Reading a nanobody interface on a Nitrobacteraceae DNA-binding protein, one mutant at a time

The target is a DNA-binding protein from Nitrobacteraceae, and the sequence shown may be only one of its domains. The binder is a nanobody, a single antibody domain of 122 residues. Every structure here, and every verdict on binding, is computed; none has been measured.

Target sequence: MDAATTPLNALPETLAGRLTLGAIARLDPETLLHEHEAAEVLLHSKRTLERWRSLGKGPKAKKIGARRVAYTVGAVLEFAGVAA

Starting binder, the first reference: QVQLQESGGGLVQAGDSLRLSCTTSGSIYIPDKSGWFRQAPGEEREFGASIDRDGDTDYADSVKGRFTISRDNAKNTVYLQMNSLKAEDTAVYYCAARGRDPDQGRVLLHYWGQGTQVTVSS

A model of the two together, with the target as the first chain:
């Protein structure tokens, strides 16, 4: 299985601890990031993103199914550019 | 242009303290946010702590109360004070910083260091 052909999970594992805004900017803006990946890019804990979401703050979250949350690359980039 | 260099890692025993440093070199800028992550062999990278330009901090639950992040802007250095170390804290520790390029204003930059090993023996 070639990680280069699996865009949803290729970035964090192929970048080996160096997930950055520059790296995700190369992905399709609709690419989904797990909450912990979005938190890493934003240099925050996952708990902080959860708190932001409950307060209507932070990057726009996208529900995937009944109980799971993800963030598009586009949403994370927009938040980082505006908030930072 | 901008480089981050971690230092202060090493081998210590459980219960010991250790202070990591992350020094920024190259073009001078003060990041909007700096942080520390860690990765144990065979595991995913884990958020540890961060500090923003205003001094507000964030910590992972697993280190809160034991680790303290701080910054000395005059030295372009971010510190991670690690107290009451446990075997579970063994990992490579990476510093990261994010900010805007002072020359290209709209480009948001992230930098990572190369990592420093912390090993806590029982």
């Amino acid at each position: 299985m070639d990680a280069a052909t699996t865009p949803l999970n290729a970035l964090p594992e192929t970048l080996a601890g160096r997930l950055t805004l520059g790296a995700i900017a190369r992905l399709d803006p609709e690419t989904l990031l797990h909450e912990h990946e979005a938190a890493e890019v934003l240099l925050h804990s996952k708990r902080t993103l959860e708190r932001w979401r409950s307060l209507g703050k932070g990057p726009k979250a996208k529900k995937i199914g009944a109980r799971r949350v993800a963030y598009t690359v586009g949403a994370v980039l927009e938040f980082a550019g505006v908030a930072a | 242009q901008v480089q981050l260099q971690e230092s202060g890692g090493g081998l210590v025993q459980a219960g010991d303290s250790l202070r990591l440093s992350c020094t920024t070199s190259g073009s001078i800028y003060i990041p909007d946010k700096s942080g520390w992550f860690r990765q144990a062999p065979g595991e995913e990278r884990e958020f540890g702590a961060s500090i923003d330009r205003d001094g507000d901090t964030d910590y992972a639950d697993s280190v809160k109360g034991r680790f303290t992040i701080s910054r000395d802007n005059a030295k372009n250095t971010v510190y991670l004070q690690m107290n009451s170390l446990k075997a579970e804290d063994t990992a490579v520790y990476y510093c990261a910083a994010r900010g805007r390029d002072p020359d290209q204003g709209r480009v948001l930059l992230h930098y990572w260091g190369q990592g420093t090993q912390v090993t806590v023996s029982s």

Numbers run sequentially along each chain and do not follow an antibody numbering scheme. Substituted residues are always the binder's.

The starting design sits on a patch built from target helices and the loops beside them. Binder residues Lys33, Phe37, Phe47, Ser50 and Asp58 gather around the target loop Leu43-His44-Ser45. Arg45 forms a salt bridge with target Glu40, and Asp61 forms one with target Arg47. From the third binding loop (CDR3), Arg100 hydrogen-bonds to the backbone of target Gly81, Leu108 rests on target Leu21 and Ala80, and His110 reaches target Thr20, Leu21 and Val41. Trp112 covers target Arg18, Thr20 and Glu40.

What happens in the mutant p.Ser50Met? Ser50, in CDR2, lies against target Leu43 and hydrogen-bonds to its backbone.

Prediction: the substitution is damaging, so the reference stays. The model does not place Met50 reliably. A likely reason is that methionine is bulkier and cannot replace serine's hydroxyl as a hydrogen-bonding group.

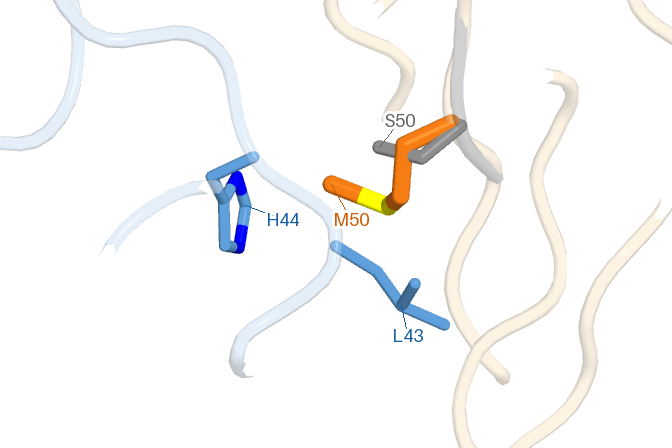
Close-up of p.Ser50Met laid onto the earlier design's pose, with the old side chain gray, the new one orange and target residues Leu43 and His44 blue. In every panel, a dashed line is a polar contact in that particular model; some don't hold up in repeat predictions, and the text doesn't count them.

Next, p.Ser34Tyr + p.Asp58Gly + p.Ala96Leu + p.Arg98Tyr. Asp58 hydrogen-bonds to target His44, Ser45 and Thr48. Ser34 and Ala96 only graze target Leu43, while Arg98 lightly touches target Leu42, Leu43 and Ala80. Does the mutant gain or lose?

Prediction: it binds worse, and the reference is kept. None of the four new side chains has a dependable position. Glycine has no side chain with which to keep Asp58's hydrogen bonds, which may contribute, but the four effects cannot be separated.

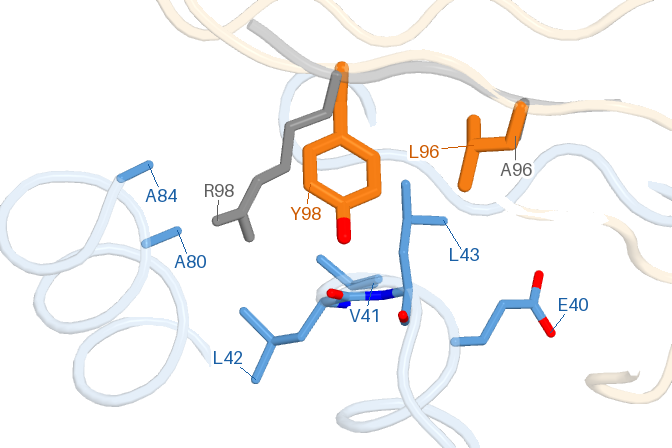
Close-up of p.Arg98Tyr and p.Ala96Leu laid onto the earlier design's pose, with target residues Glu40, Val41, Leu42, Leu43, Ala80 and Ala84.

Can two CDR3 arginines be replaced together, as p.Arg98Met + p.Arg100Tyr? Arg98 makes slight contact with target Leu42, Leu43 and Ala80; Arg100 hydrogen-bonds to the backbone of target Gly81.

Prediction: the pair is tolerated, with binding about equal to the reference, which is not replaced. Neither new side chain is placed with confidence, so the contacts do not show whether a loss at one position offsets a gain at the other.

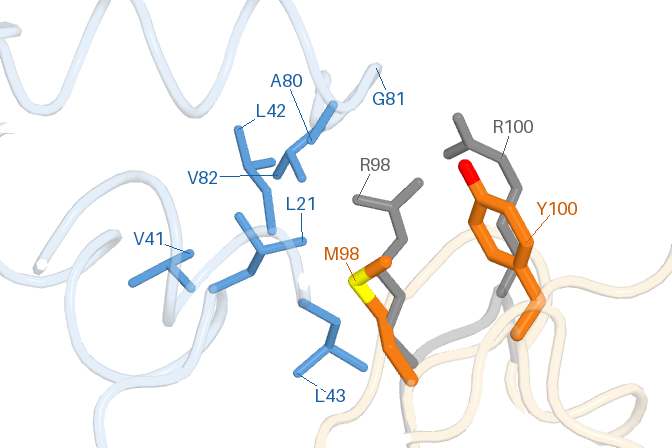
Close-up of p.Arg98Met and p.Arg100Tyr, with target residues Leu21, Val41, Leu42, Leu43, Ala80, Gly81 and Val82.

How does p.Asp58Leu + p.Ala96Thr fare? Asp58 carries the hydrogen bonds to target His44, Ser45 and Thr48, and Ala96 just brushes target Leu43.

Prediction: this mutant is worse than the reference, which stands. Leu58 and Thr96 both lack a trustworthy pose. Leucine cannot form side-chain hydrogen bonds, a plausible cost beside three polar target residues, though Thr96 may share the blame.

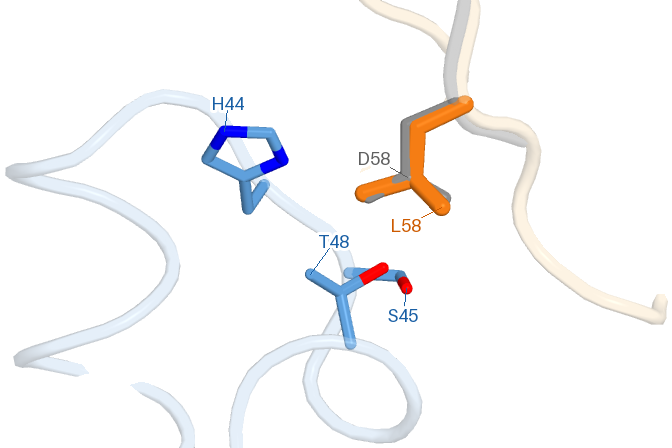
Close-up of p.Asp58Leu laid onto the earlier design's pose, with target residues His44, Ser45 and Thr48.

Now consider p.Asp32Asn + p.Arg53Lys + p.Arg98Ile + p.His110Gln. Asp32 and Arg53 have no steady target contact. Arg98 touches its target neighbors only lightly, whereas His110 packs against target Thr20, Leu21 and Val41 and hydrogen-bonds to the backbone of Leu21. Which way does binding move?

Prediction: the combination is advantageous, and it becomes the new reference. Ile98 now packs on target Leu21, Leu42 and Leu43, while the binder's Ala96 also settles on Leu43. Gln110 packs on Thr20 and hydrogen-bonds to the backbone of Val41. A nonpolar side chain among target leucines probably helps, but the gain belongs to the set.

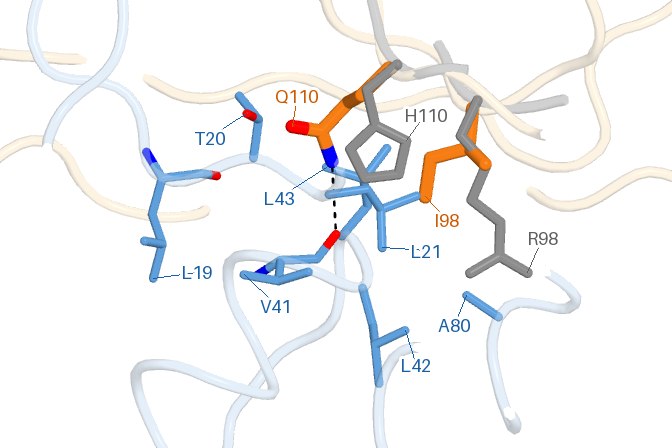
Close-up of p.His110Gln and p.Arg98Ile, with target residues Leu19, Thr20, Leu21, Val41, Leu42, Leu43 and Ala80.

What if both CDR2 contact residues change, as p.Ser50Thr + p.Asp58Leu? Ser50 packs on target Leu43 and hydrogen-bonds to its backbone; Asp58 bonds to target His44, Ser45 and Thr48.

Prediction: the pair is severely damaging, and the reference is unchanged. Neither replacement is positioned reliably. Threonine keeps a hydroxyl, so lost polarity at 58 is the simpler suspect, but threonine's extra bulk could matter too.

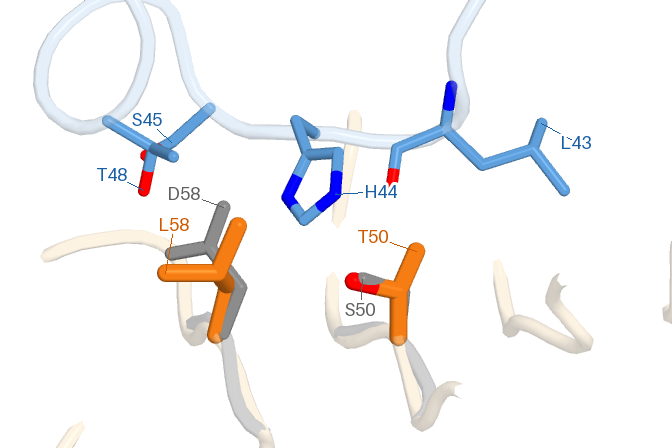
Close-up of p.Asp58Leu and p.Ser50Thr laid onto the earlier design's pose, with target residues Leu43, His44, Ser45 and Thr48.

Does p.Ser34Thr + p.Leu108Val change much? In the current reference, Ser34 grazes target Leu43 and Leu108 makes only light contact with target Ala80 and Gly81.

Prediction: the mutant binds better and takes over as the reference. Val108 packs on target Leu21 and Ala80, and Gln110 adds packing and a backbone hydrogen bond at Leu21. In exchange, Arg45 loses its hydrogen bond to the backbone of Gly17, and Trp112 loses its packing on Arg18. The smaller valine may fit this nonpolar spot more closely; Thr34 has no steady contact, and its share is unknown.

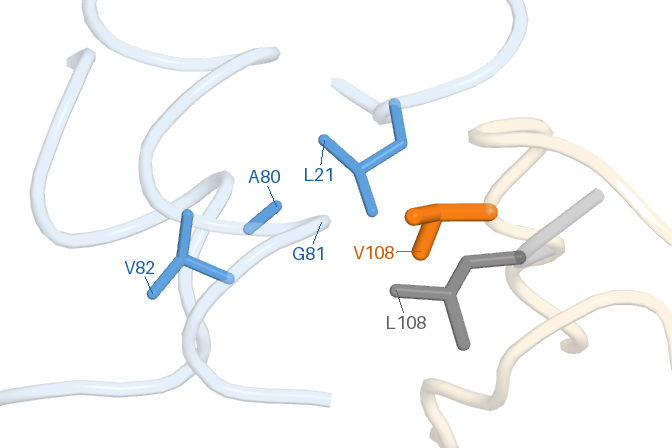
Close-up of p.Leu108Val, with target residues Leu21, Ala80, Gly81 and Val82.

Can the binder carry acids at two contact positions, p.Lys33Glu + p.Ser50Glu? Lys33, in CDR1, packs on target Leu43 and His44 and hydrogen-bonds to His44. Ser50 hydrogen-bonds to the backbone of Leu43.

Prediction: binding is much worse, and the reference holds. The model has no dependable placement for either glutamate. Reversing the charge at 33 while enlarging the side chain at 50 is a reasonable explanation, without saying which matters more.

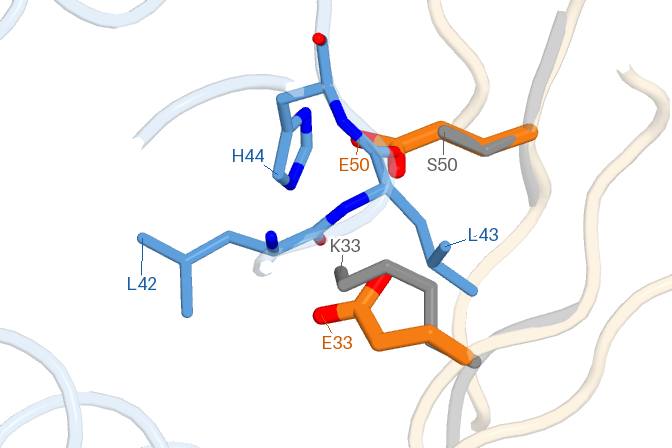
Close-up of p.Ser50Glu and p.Lys33Glu laid onto the earlier design's pose, with target residues Leu42, Leu43 and His44.

Would nonpolar side chains do instead, in p.Lys33Leu + p.Gly35Val? Lys33 has its packing on target Leu43 and His44 and its hydrogen bond to His44; Gly35 lies close to Leu43 but scarcely contacts it.

Prediction: the mutant is far worse than the reference, which remains. Both new residues are poorly defined in the model. Leucine gives up lysine's charge and hydrogen bond, and valine adds bulk where glycine had none; either could hurt.

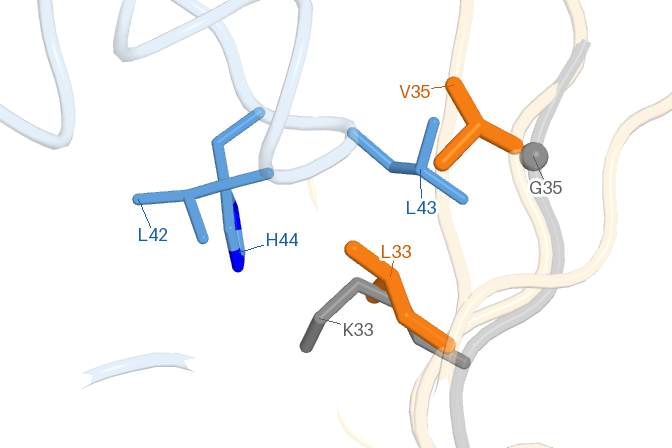
Close-up of p.Lys33Leu and p.Gly35Val laid onto the earlier design's pose, with target residues Leu42, Leu43 and His44.

The next mutant is p.Asn32Ile + p.Ala97Val + p.Ile98Met + p.Arg100Asp. Asn32 hydrogen-bonds to the backbone of target Ala83 and packs on Ala84. Arg100 hydrogen-bonds to the backbone of Gly81 and packs on Gly81 and Ala84. Ile98 packs on Leu21, Leu42 and Leu43, and Ala97 has a faint contact with Leu43. What is the effect?

Prediction: the set is damaging, so the reference carries on. Met98 keeps the same three leucine contacts, but Ile32, Val97 and Asp100 hold no steady ones, and Val108 no longer packs on Ala80. The lost polar contacts at 32 and 100 are likely contributors.

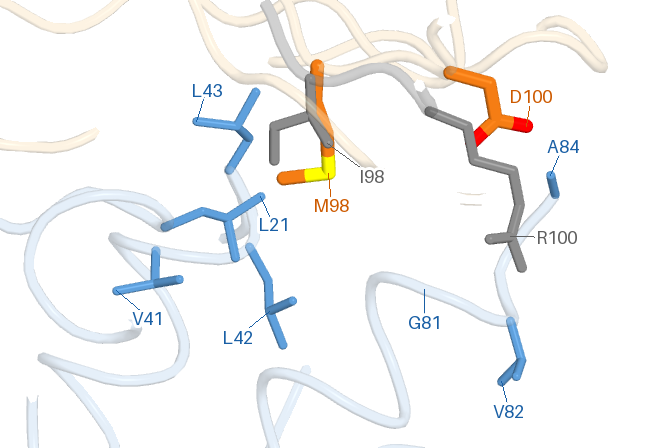
Close-up of p.Ile98Met and p.Arg100Asp, with target residues Leu21, Val41, Leu42, Leu43, Gly81, Val82 and Ala84.

How about p.Gly35Asp + p.Ser50Val + p.Ile98Val + p.Arg106Pro? Gly35 sits lightly by target Leu43, Ser50 hydrogen-bonds to that residue's backbone, Ile98 packs on Leu21, Leu42 and Leu43, and Arg106 has a marginal contact with Val82.

Prediction: binding falls sharply, and the reference is retained. No new side chain has a reliable pose. Valine at 50 cannot make serine's hydrogen bond, and aspartate puts a charge beside a leucine, but four simultaneous changes leave the main cause open.

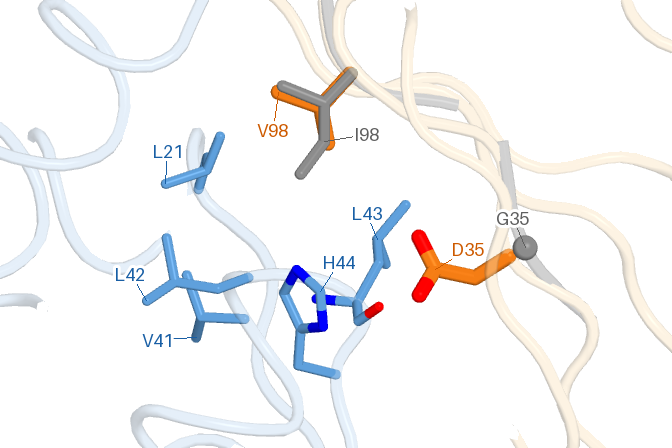
Close-up of p.Ile98Val and p.Gly35Asp laid onto the earlier design's pose, with target residues Leu21, Val41, Leu42, Leu43 and His44.

What does p.Lys33Asp + p.Ser50Ile do? Lys33 packs on target Leu43 and His44 and hydrogen-bonds to His44, while Ser50 bonds to the backbone of Leu43.

Prediction: the pair is strongly damaging, leaving the reference in place. Asp33 and Ile50 are both placed without confidence. The inference is that a negative charge replaces a positive one at 33, and a nonpolar group replaces a polar one at 50.

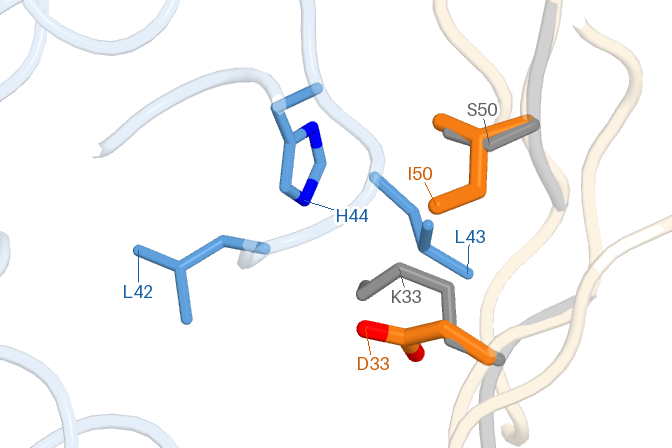
Close-up of p.Lys33Asp and p.Ser50Ile laid onto the earlier design's pose, with target residues Leu42, Leu43 and His44.

Can p.Asn32Leu + p.Arg106Gly be accommodated? Asn32 hydrogen-bonds to the backbone of target Ala83 and packs on Ala84; Arg106 is only marginally in contact with Val82.

Prediction: this mutant binds worse and does not displace the reference. Leu32 retains just a faint contact with Ala80, Gly106 has none that is steady, and Val108 loses its packing on Leu21 and Ala80. Leucine cannot restore asparagine's hydrogen bond, a probable part of the cost.

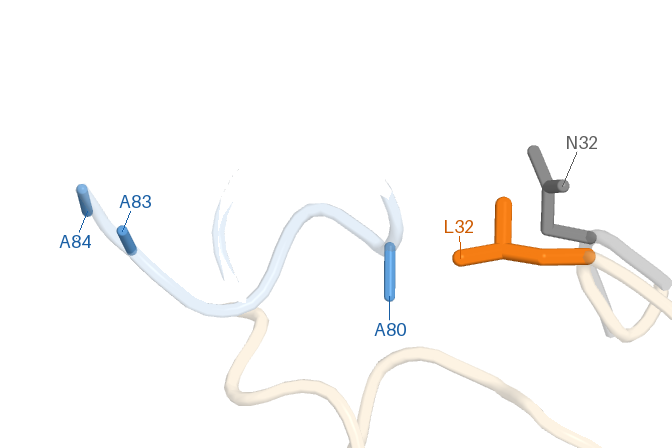
Close-up of p.Asn32Leu, with target residues Ala80, Ala83 and Ala84.

Is a smaller residue acceptable in p.Ser50Ala + p.Arg106Tyr? Ser50 supplies the hydrogen bond to the backbone of target Leu43, and Arg106 barely meets Val82.

Prediction: the mutant is much worse, and the reference stays. Neither new side chain is confidently placed. Alanine adds no bulk but lacks the hydroxyl, which points to the missing hydrogen bond, although Tyr106 could also be responsible.

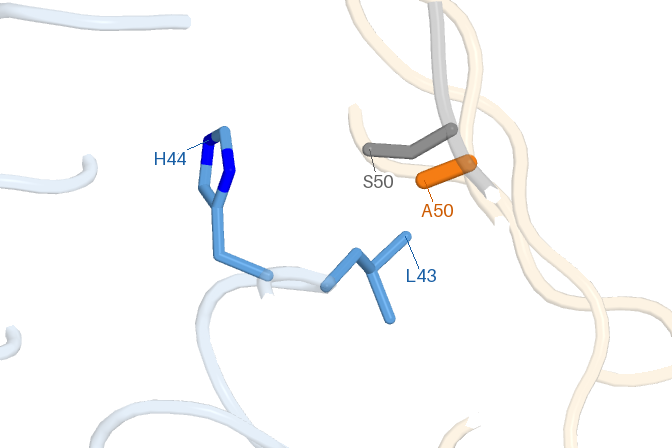
Close-up of p.Ser50Ala, with target residues Leu43 and His44.

What follows from p.Gly35Arg + p.Arg100Ile? Gly35 is in slight contact with target Leu43. Arg100 hydrogen-bonds to the backbone of Gly81 and packs on Gly81 and Ala84.

Prediction: the two together are highly damaging, with no change of reference. The model settles neither residue. A large charged side chain in place of glycine, and the loss of arginine's hydrogen bond at 100, are both credible causes.

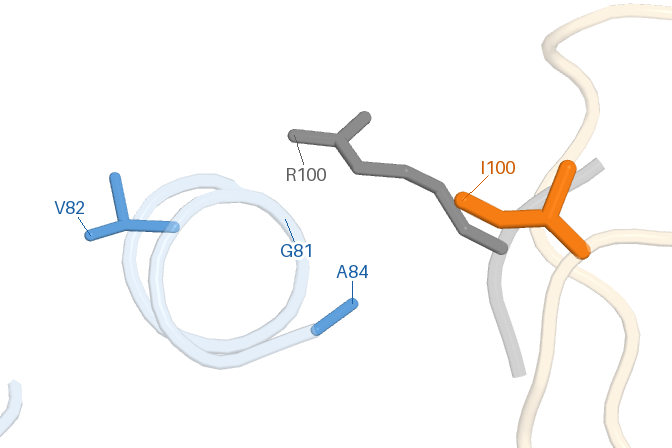
Close-up of p.Arg100Ile laid onto the earlier design's pose, with target residues Gly81, Val82 and Ala84.

Now take two CDR3 positions without steady target contact: p.Asp101Ser + p.Val107Lys. Can they matter?

Prediction: the pair is advantageous and becomes the new reference. Ser101 and Lys107 still have no steady target contact. Elsewhere, Trp112 regains its packing on target Arg18, while Val108 loses its packing on Leu21. These mixed shifts do not explain the gain.

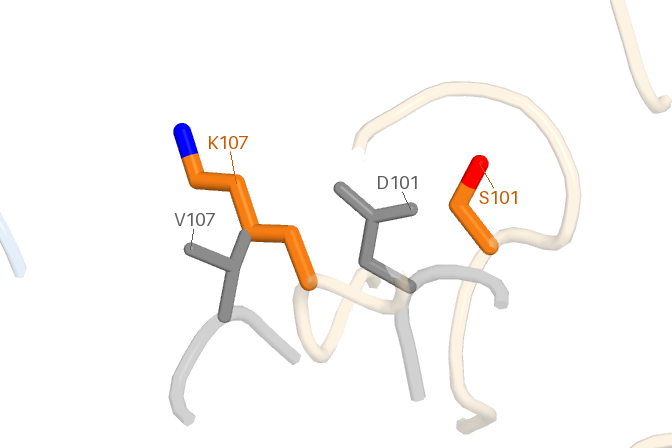
Close-up of p.Val107Lys and p.Asp101Ser, with no target residue close enough to be drawn.

What becomes of p.Lys33Arg + p.Ala97Pro? Lys33 packs on target Leu43 and His44 and hydrogen-bonds to His44; Ala97 has little contact with Leu43.

Prediction: binding is worse, and the reference is kept. The whole binder adopts a different pose. Arg33 now packs on target His34 and Arg68, where two positive charges lie close together, an unfavorable pairing. Pro97 scarcely reaches Leu32. The pair alone cannot show which substitution is to blame.

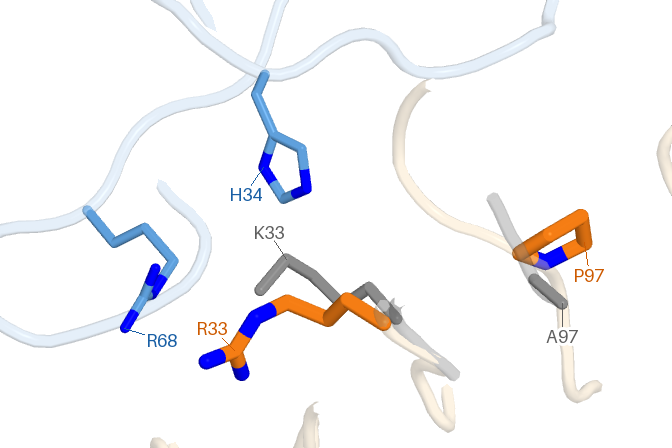
Close-up of p.Lys33Arg and p.Ala97Pro, with the old binder laid onto the new pose and target residues His34 and Arg68.

And p.Lys33Arg by itself? The starting point is the same: Lys33 packs on target Leu43 and His44 and hydrogen-bonds to His44.

Prediction: the single substitution is advantageous, and it becomes the reference. Arg33 keeps every one of lysine's listed contacts. Arginine preserves the positive charge and hydrogen-bonding ability, which fits the retained contacts, but they do not reveal why it surpasses lysine. The result also suggests that Ala97Pro, alone or in combination with Arg33, spoils the preceding pair.

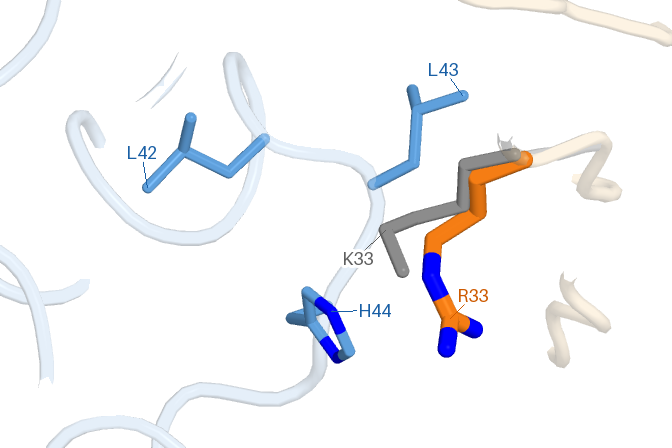
Close-up of p.Lys33Arg, with target residues Leu42, Leu43 and His44.

That last mutant is the overall best, predicted to bind far better than the starting design. Its modelled interface is only moderately confident. It carries Asn32, Arg33, Thr34, Lys53, Ile98, Ser101, Lys107, Val108 and Gln110.

Final binder: QVQLQESGGGLVQAGDSLRLSCTTSGSIYIPNRTGWFRQAPGEEREFGASIDKDGDTDYADSVKGRFTISRDNAKNTVYLQMNSLKAEDTAVYYCAAIGRSPDQGRKVLQYWGQGTQVTVSS

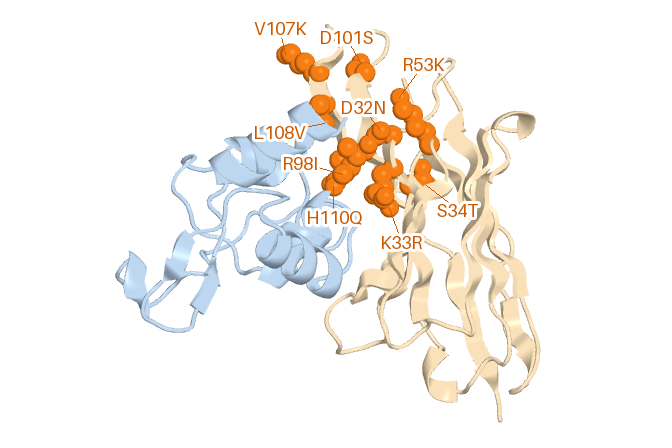
The whole final complex, with the target pale blue, the binder pale orange and the side chains that differ from the start shown as orange spheres.

What does this target want from a binder? Around its Leu43-His44-Ser45 loop, the predictions favor small, polar Ser50: methionine alone is damaging, and every other replacement appears in a losing combination. They favor keeping Asp58 for its hydrogen bonds to His44, Ser45 and Thr48, since glycine and leucine occur only in losing sets. At 33, a positively charged side chain that can hydrogen-bond suits best. Arginine beats lysine when tested alone, while both acids and leucine fall in strongly damaging pairs. Gly35 is best left alone, as valine, aspartate and arginine all accompany large losses.

Against target Leu21, Leu42 and Leu43, nonpolar Ile98 is the favored choice, though its gain came within a group. Methionine can make the same contacts, yet neither it nor valine appears in an improved mutant. Val108 and Gln110 also belong to improved groups, suiting a nonpolar spot near Ala80 and a mixed one around Thr20 and Leu21. Near the end of the target chain, Asn32 and Arg100 offer hydrogen bonds to the backbones of Ala83 and Gly81. Nonpolar replacements at 32 sit in losing sets; at 100, aspartate and isoleucine do too, but tyrosine was tolerated alongside Met98, so arginine is preferred rather than proven essential.

The unchanged framework contacts, including Arg45 with Glu40, Asp61 with Arg47, and the aromatic residues Phe37, Phe47 and Trp112, are sensible to preserve, though no substitution tests them. Above all, the predictions advise against acids at 33, added bulk at 35 or 50, and the loss of polar groups that already have a hydrogen-bonding partner.